The target was a transcriptional regulator from Bacillota, the AbiEi antitoxin of a type IV toxin-antitoxin system. Its binding site was a largely helical surface mixing nonpolar and polar side chains, which an 86-residue minibinder engaged mainly through its second and third helices.

Target sequence: MNKENMTAHEKFLSELSIHMNNSDELSLKAIYSLFPEMNRKTISWRLYSLVQQGKLYRTGHGIYSLNRNNEDNVSAGYEYLQRKSKELYDILTEYGYDFYITGMDSLVGEILHMPENYPVLIIVEESGIKEIQEVLNEKDMIVLTEKERDILGKTILRNKVDVILLRGKDFSLATDNISQKEKGFIDLYYAVTRMEYGVSVPELSRIYQSLQRNNSIAMAKMKAAAKDRGVSVEINWLIEMNKASEKTIEFMSYQIKEAKWN

Starting binder sequence: MKKEKVIKKVKKLMKRFKKRRKFMKYSAPFFMKILEKLLEELEKSDEKGSRWAVKTAEFHIWLLEQFLIDAEALYEKYKKKKKKKK

The predicted pose of the binder on its target:
Amino acid sequence: MNKENMTAHEKFLSELSIHMNNSDELSLKAIYSLFPEMNRKTISWRLYSLVQQGKLYRTGHGIYSLNRNNEDNVSAGYEYLQRKSKELYDILTEYGYDFYITGMDSLVGEILHMPENYPVLIIVEESGIKEIQEVLNEKDMIVLTEKERDILGKTILRNKVDVILLRGKDFSLATDNISQKEKGFIDLYYAVTRMEYGVSVPELSRIYQSLQRNNSIAMAKMKAAAKDRGVSVEINWLIEMNKASEKTIEFMSYQIKEAKWN
Amino acid sequence: MKKEKVIKKVKKLMKRFKKRRKFMKYSAPFFMKILEKLLEELEKSDEKGSRWAVKTAEFHIWLLEQFLIDAEALYEKYKKKKKKKK
């Protein structure tokens, strides 16, 4: 191969290999940092192409290596995804889309009885919704957007929907393309209250109680997630209700302690 | 759950907090304010607003009902201890 005729992919791989040694894996975030002036979608497309050519190996979710021996090393969050959710994750990652899985899949530890089948909630940028819907439809998946929200209310179609695409701009509430628990709850809450998602309100409430009991949510992140989803008013009511409930129990317990039988 | 049933539950909860106002005097007015806001949203004539408002109110009510179970259990303990203080 003539050095003067190196392709853009060959140049990109050469630069990556300077920062990878025999044992190194690079995360997608680290790769973004190596190419700060390159568009992230371009980086993702190049990584995808190199993996398809067998010149680079995906060794985990958003983790790449020149070493084939670490292939299929995936994060713990991906490990807990249901089969359909893993398939969706793999498709969207391989195509290089900006996305994250949210809702039920990020709340597995808080749900006593996971259903076998449910629409997977996926956050995407608005500019990518139509393209992603088309790609997944071509793979024989039934994909709804927020504009099609009333279809979930029809019982005959509920079990046939594979994916619901939600708009989102704040990707900071996700790790390795899976939402943190705060965003997962807020997106599920939105789907239940606005889209007739097939989770009962008592079940949604029990999930929230489990998150509180396990100290699994930060209120600042809850507020940020609620703002991103457009449900700040009622989530602020929830947060203030929690504070009042805690103070009431604390005060009542103090009154009982002060009620002596000395 | 139907809108009318949720409205009835909100009003029932408001009566329960009113009944316990003295024991919960630092928090009962706050819970009443939240219930008034939920009732206001439920009674709006807009069909679209009513749809999400019913599910949102049901969610908050369920959590308040669980809280009240705990709070009333503590109230009964308080009553027993206060009587034995004599």
């Amino acid at each position: 191969m003539n050095k003067e005729n190196m392709t853009a992919h060959e140049k990109f791989l050469s630069e990556l290999s300077i920062h990878m040694n025999n044992s190194d894996e690079l995360s997608l975030k680290a790769i973004y940092s190596l190419f700060p002036e390159m568009n992230r979608k371009t980086i993702s497309w190049r990584l995808y192409s190199l993996v398809q050519q067998g010149k680079l190996y995906r060794t985990g979710h958003g983790i790449y290596s020149l070493n084939r021996n670490n292939e299929d090393n995936v994060s713990a969050g991906y490990e807990y995804l249901q089969r359909k959710s893993k398939e969706l994750y793999d498709i969207l990652t391989e195509y290089g889309y900006d996305f994250y899985i949210t809702g039920m899949d990020s709340l597995v530890g808080e749900i006593l009885h996971m259903p076998e089948n449910y629409p997977v909630l996926i956050i995407v940028e608005e500019s990518g919704i139509k393209e992603i819907q088309e790609v997944l439809n071509e793979k024989d998946m039934i994909v709804l957007t927020e504009k099609e929200r009333d279809i979930l209310g029809k019982t005959i179609l509920r079990n046939k929907v594979d994916v619901i695409l939600l708009r989102g701009k704040d990707f900071s509430l996700a790790t390795d393309n899976i939402s943190q628990k705060e965003k997962g709850f807020i997106d599920l809450y939105y789907a239940v209250t606005r889209m007739e998602y097939g989770v009962s309100v008592p079940e949604l409430s029990r999930i929230y109680q489990s998150l509180q009991r396990n100290n699994s949510i930060a209120m600042a992140k809850m507020k940020a997630a609620a703002k991103d989803r457009g449900v700040s008013v009622e989530i602020n009511w929830l947060i203030e209700m929690n504070k009042a409930s805690e103070k009431t129990i604390e005060f009542m317990s103090y009154q009982i302690k002060e009620a002596k039988w000395n | 759950m139907k809108k009318e049933k949720v409205i009835k539950k909100v009003k029932k909860l408001m009566k329960r907090f009113k009944k316990r106002r003295k024991f919960m005097k630092y928090s009962a007015p706050f819970f009443m304010k939240i219930l008034e806001k939920l009732l206001e949203e439920l009674e709006k004539s807009d069909e679209k607003g009513s749809r999400w408002a019913v599910k949102t109110a049901e969610f908050h009510i369920w959590l308040l009902e669980q809280f009240l179970i705990d709070a009333e259990a503590l109230y009964e303990k308080y009553k027993k201890k206060k009587k034995k203080k004599k």

All structures and outcomes described here were computed predictions, and none was measured experimentally. Each variant was made by substitutions in the running best, initially the starting binder, and compared with it.

## Variant 1: positions 31 and 59

The verdict on Phe31 to Met with Phe59 to Tyr was greatly reduced predicted binding. In helix 2, Met31 kept the original contacts with the target's Met241, Ala244 and Ser245. In helix 3, Phe59 had occupied a largely hydrophobic pocket, where Tyr59 lost the target's Phe185 and Tyr208 and reached Val201 instead. The pocket may have accommodated the added hydroxyl poorly, although neither substitution was tested alone.

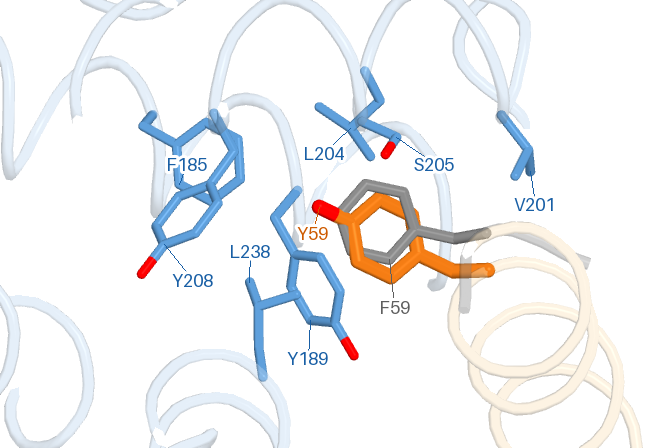
Phe59 to Tyr is shown with the old side chain in gray, the new one in orange and target residues, including Phe185, Tyr189 and Tyr208, in blue. Throughout, dashed lines are the polar contacts of just the one model drawn; a bond that most other predictions lack is treated as absent in the text.

## Variant 2: positions 38 and 80

Computationally, the binder carrying Leu38 to Ile and Lys80 to Tyr bound comparably to the running best, which was retained. Either aliphatic side chain at position 38 rested against the target's Trp237, while position 80 made no lasting target contact before or after.

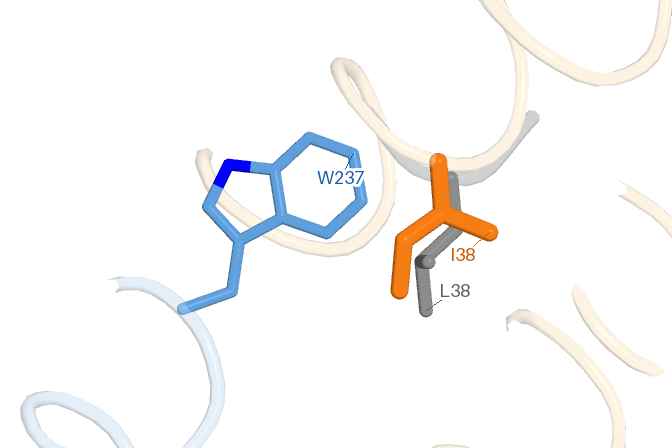
Leu38 to Ile is shown beside the target's Trp237.

## Variant 3: positions 31 and 74

Introducing Phe31 to Tyr and Leu74 to Gly gave much looser predicted binding. Tyr31 added hydrogen bonds to the target's Met241 backbone and Ser245, but Gly74 gave up nearly all of leucine's packing against the target's Ile249, Met252 and Ile256. Glycine lacks a side chain and favors helices poorly, so it may have weakened both the interface and helix 3.

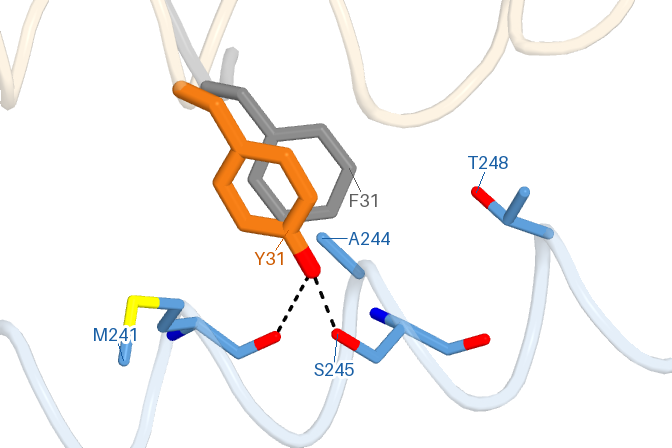
Phe31 to Tyr is shown with the target's Met241, Ala244, Ser245 and Thr248.

## Variant 4: positions 58 and 67

In the presence of Glu58 to Ala and Phe67 to Trp, modelled binding appeared diminished. Both lay in helix 3. Ala58 only grazed the target's Val201, against which glutamate had rested. Trp67 kept the target's Ser245 and Thr248 but lost Ile249, suggesting that the larger ring fitted less well.

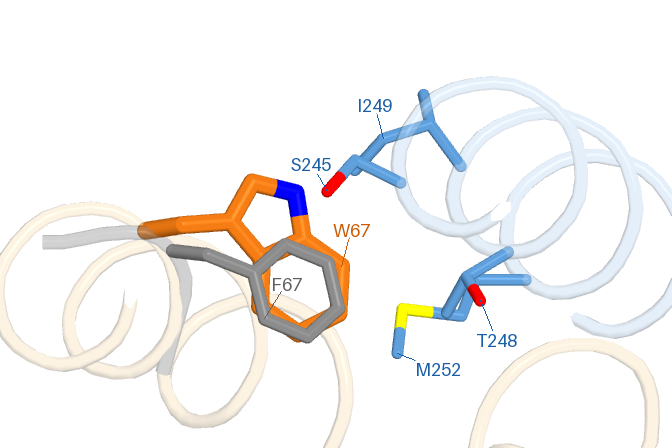
Phe67 to Trp is shown with the target's Ser245, Thr248, Ile249 and Met252.

## Variant 5: positions 37 and 63

The variant with Lys37 to Ala and Leu63 to Asn was predicted to bind about as well as the running best, and was not kept. Ala37 still met the target's Trp237. Asn63 lost leucine's contacts with the target's Tyr208 and Gln209 but hydrogen bonded to Ser205, which perhaps compensated.

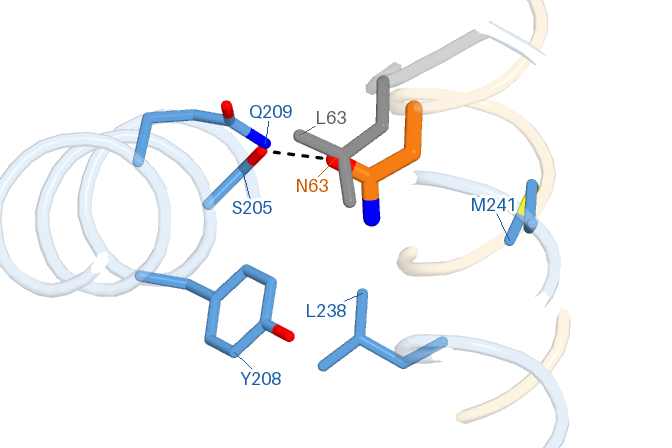
Leu63 to Asn is shown with target residues including Ser205, Tyr208, Gln209 and Met241.

## Variant 6: positions 80 and 85

For Lys80 to Glu with Lys85 to Ile, the verdict was essentially unchanged predicted binding, and neither was adopted. Near the end of helix 3, position 80 still had no stable partner, and position 85 merely brushed the target's C-terminal region. Such limited contact probably explained the tolerance for altered charge.

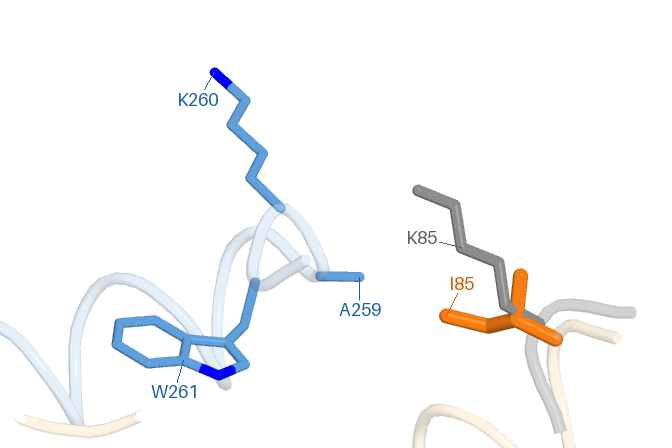
Lys85 to Ile is shown with the target's Ala259, Lys260 and Trp261.

## Variant 7: positions 60 and 78

Computationally, the binder carrying His60 to Val and Tyr78 to Leu bound much like the running best and did not replace it. Valine could not make histidine's hydrogen bond to the target's Glu234 backbone, but stayed against Met241. Leu78 kept the target's Gln255 and added Ile256, so gains and losses may have balanced.

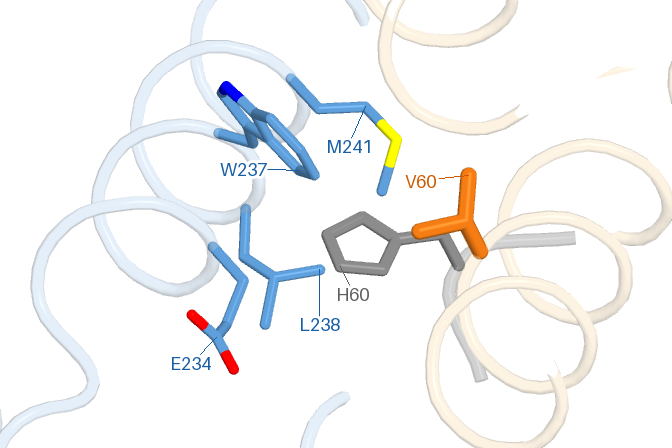
His60 to Val is shown with the target's Glu234, Trp237, Leu238 and Met241.

## Variant 8: positions 37 and 81

Introducing Lys37 to Arg and Lys81 to His left predicted binding steady, and the running best stood. Arg37 remained on the target's Trp237 and added a salt bridge to Glu240. Position 81 moved from the target's Ile256 to Ala259 and Lys260. Exposed salt bridges often contribute little, which may have been the case here.

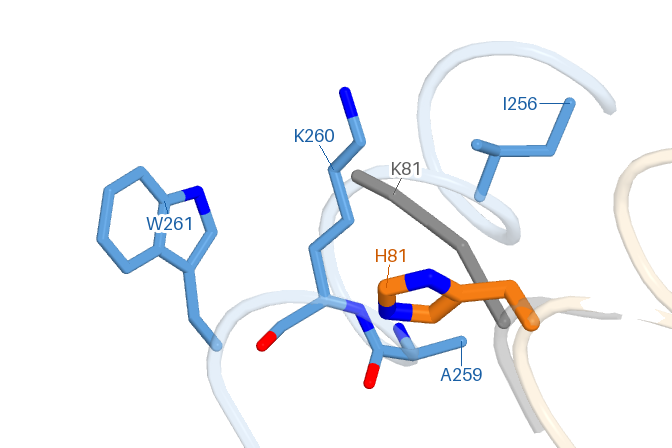
Lys81 to His is shown with the target's Ile256, Ala259, Lys260 and Trp261.

## Variant 9: positions 84 and 85

With Lys84 to Tyr and Lys85 to Arg present, modelled binding appeared unaffected, and neither was retained. Lys85 had only skimmed the target's Lys260 and Trp261, and neither new side chain engaged the target consistently.

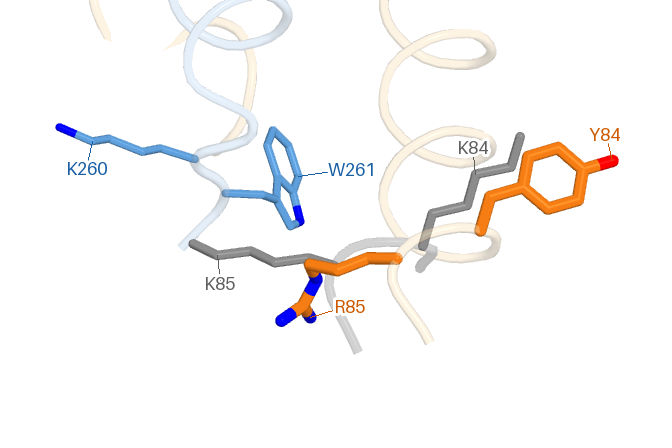
Lys84 to Tyr and Lys85 to Arg are shown with the target's Lys260 and Trp261.

## Variant 10: positions 26 and 74

The variant with Tyr26 to His and Leu74 to Ala was predicted to bind worse. In the binder's loop, His26 preserved contact with the target's Phe251. Ala74 reached the target's Met252 but no longer Ile249 or Ile256. Because alanine suits helices, this result, together with the glycine variant, suggested a need for nonpolar bulk at position 74.

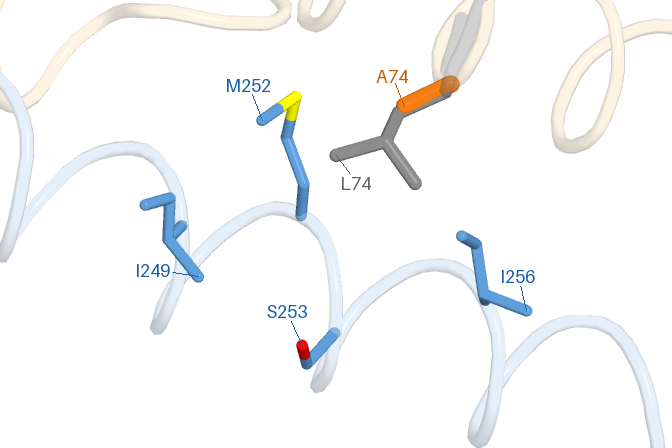
Leu74 to Ala is shown with the target's Ile249, Met252, Ser253 and Ile256.

## Variant 11: positions 38 and 67

The verdict on Leu38 to Ile with Phe67 to His was reduced predicted binding. Ile38 again lay against the target's Trp237 and had been tolerated in variant 2, making His67 the likelier cause. Histidine hydrogen bonded to the target's Ser245 but, like tryptophan, lost Ile249. The polar bond apparently could not replace that hydrophobic contact.

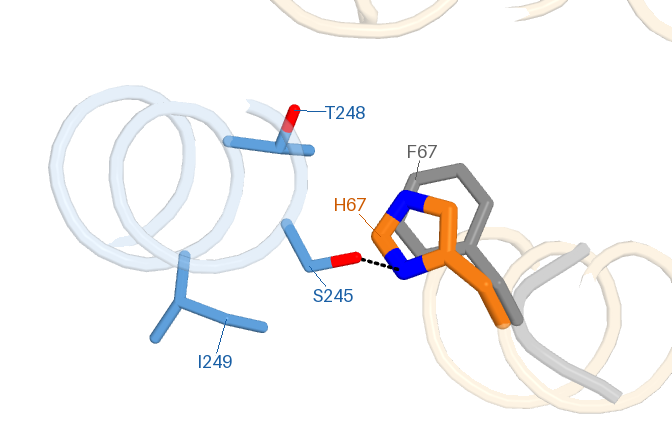
Phe67 to His is shown with the target's Ser245, Thr248 and Ile249.

## Variant 12: positions 23 and 81

Computationally, the binder carrying Phe23 to Met and Lys81 to Ile bound more favorably than the running best, and both substitutions were carried forward. In helix 1, Met23 kept phenylalanine's contact with the target's Met252, while Ile81 exchanged the target's Ile256 for Ala259 and Lys260. Flexible methionine or nonpolar isoleucine may have fitted better. However, His81 had reached the same partners in a variant that gained nothing, so the contacts alone did not explain the improvement.

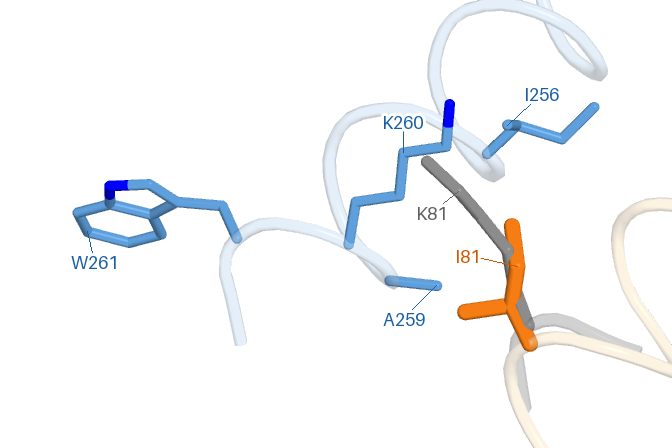
Lys81 to Ile is shown with the target's Ile256, Ala259, Lys260 and Trp261.

## Variant 13: positions 66 and 71

Introducing Gln66 to Glu and Ala71 to Pro gave far looser predicted binding. Gln66 had lightly touched the target's Gln209, and Ala71 the target's Ile249 and Met252. The variant could not be placed reliably on the target, leaving its contacts unknown. Proline lacks the backbone amide hydrogen that a helix needs and plausibly disrupted helix 3.

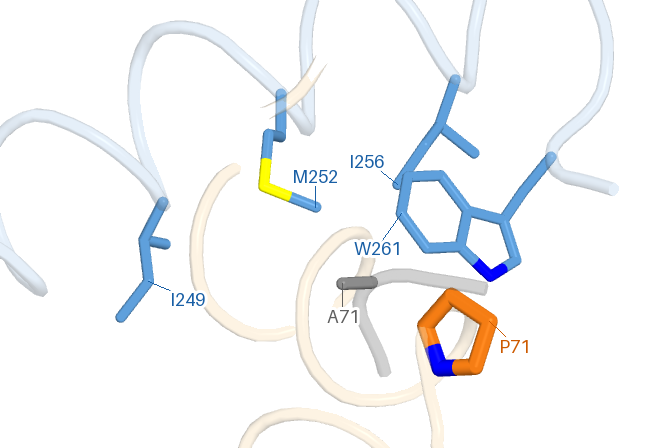
Ala71 to Pro is shown with the target's Ile249, Met252, Ile256 and Trp261.

## Variant 14: positions 31 and 59

In the presence of Phe31 to Leu and Phe59 to Tyr, modelled binding appeared sharply diminished. Leu31 lost the target's Ser245, and Tyr59 again lost the target's Phe185 and Tyr208. As in variant 1, the binder's Lys55 also lost its salt bridge to the target's Glu196. The repetition implicated tyrosine, although Phe31 had been replaced both times.

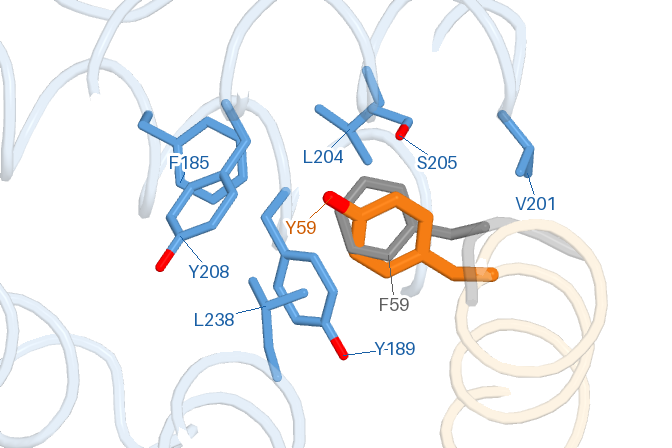
Phe59 to Tyr is shown with target residues including Phe185, Tyr189, Val201 and Tyr208.

## Variant 15: positions 30 and 62

The variant with Phe30 to Thr and Trp62 to Tyr was predicted to bind better and became the running best. Phe30 had scarcely reached the target's Ala244, whereas Thr30 settled against both it and Glu240. Tyr62 kept the target's Pro202 and Ser205, lost Gln209 and hydrogen bonded to Arg206, where tryptophan had only packed. Smaller, hydroxyl-bearing side chains may have suited these partly polar surfaces, but their contributions could not be separated.

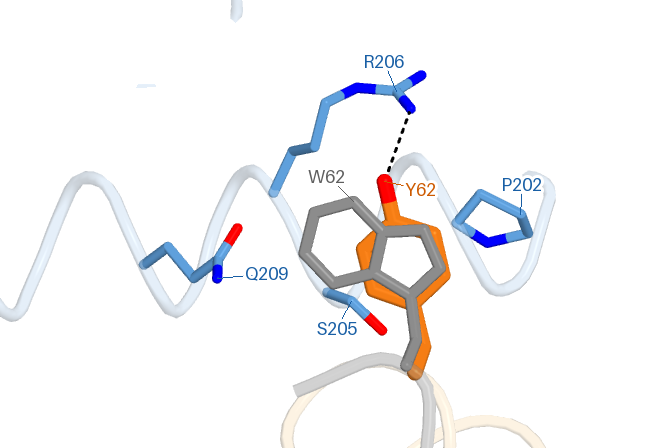
Trp62 to Tyr is shown with the target's Pro202, Ser205, Arg206 and Gln209.

## Variant 16: positions 37 and 56

The verdict on Lys37 to Gln with Thr56 to Ile was little change in predicted binding, so neither was kept. Gln37 added a hydrogen bond to the existing contact with the target's Trp237. Ile56 lost threonine's hydrogen bond to the target's Tyr189 but gained contact with Thr193, possibly an even exchange.

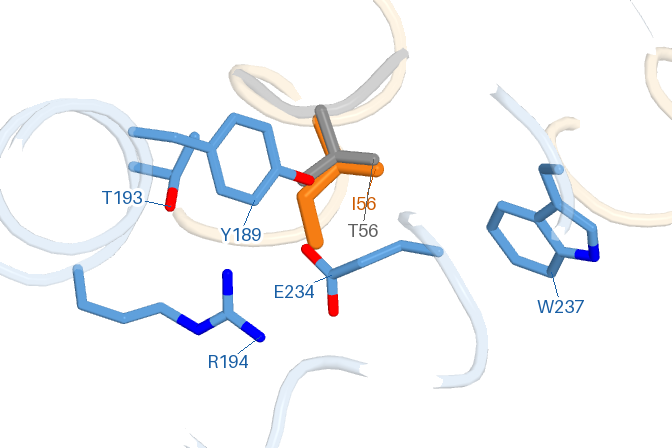
Thr56 to Ile is shown with target residues including Tyr189, Thr193 and Glu234.

## What the predictions favored

The best design overall was variant 15, which differed from the start by Phe23 to Met, Phe30 to Thr, Trp62 to Tyr and Lys81 to Ile. It was predicted to bind better than the starting binder, and its interface was modelled with confidence.

Final binder sequence: MKKEKVIKKVKKLMKRFKKRRKMMKYSAPTFMKILEKLLEELEKSDEKGSRWAVKTAEFHIYLLEQFLIDAEALYEKYKKIKKKKK

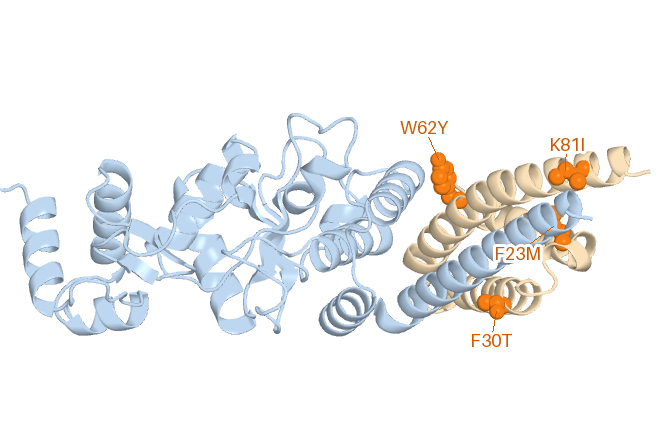
The final complex is shown with the target in pale blue, the binder in pale orange and the side chains that differ from the start as orange spheres.

The predictions favored a hydrophobic face along binder helix 3. Phe59 filled the target pocket around Phe185, Tyr189 and Tyr208, Phe67 reached the target's Ile249, and Leu74 covered the target's Ile249, Met252 and Ile256. From helix 2, Phe31 lay over the target's Met241 and Ala244. Every variant that altered one of these binder residues fared worse, although always with a second substitution present.

Around this core, the predictions favored nonpolar Met23 with Ile81, and hydroxyl-bearing Thr30 with Tyr62. Binder positions 37, 38, 56, 60, 63, 78, 80, 84 and 85 appeared more permissive. The changes to avoid were polar or larger rings at positions 59 and 67, replacement of Phe31, small residues at position 74 and proline within helix 3. Variants that gained hydrogen bonds while losing core hydrophobic contacts at position 67 or 74 were still predicted to bind worse.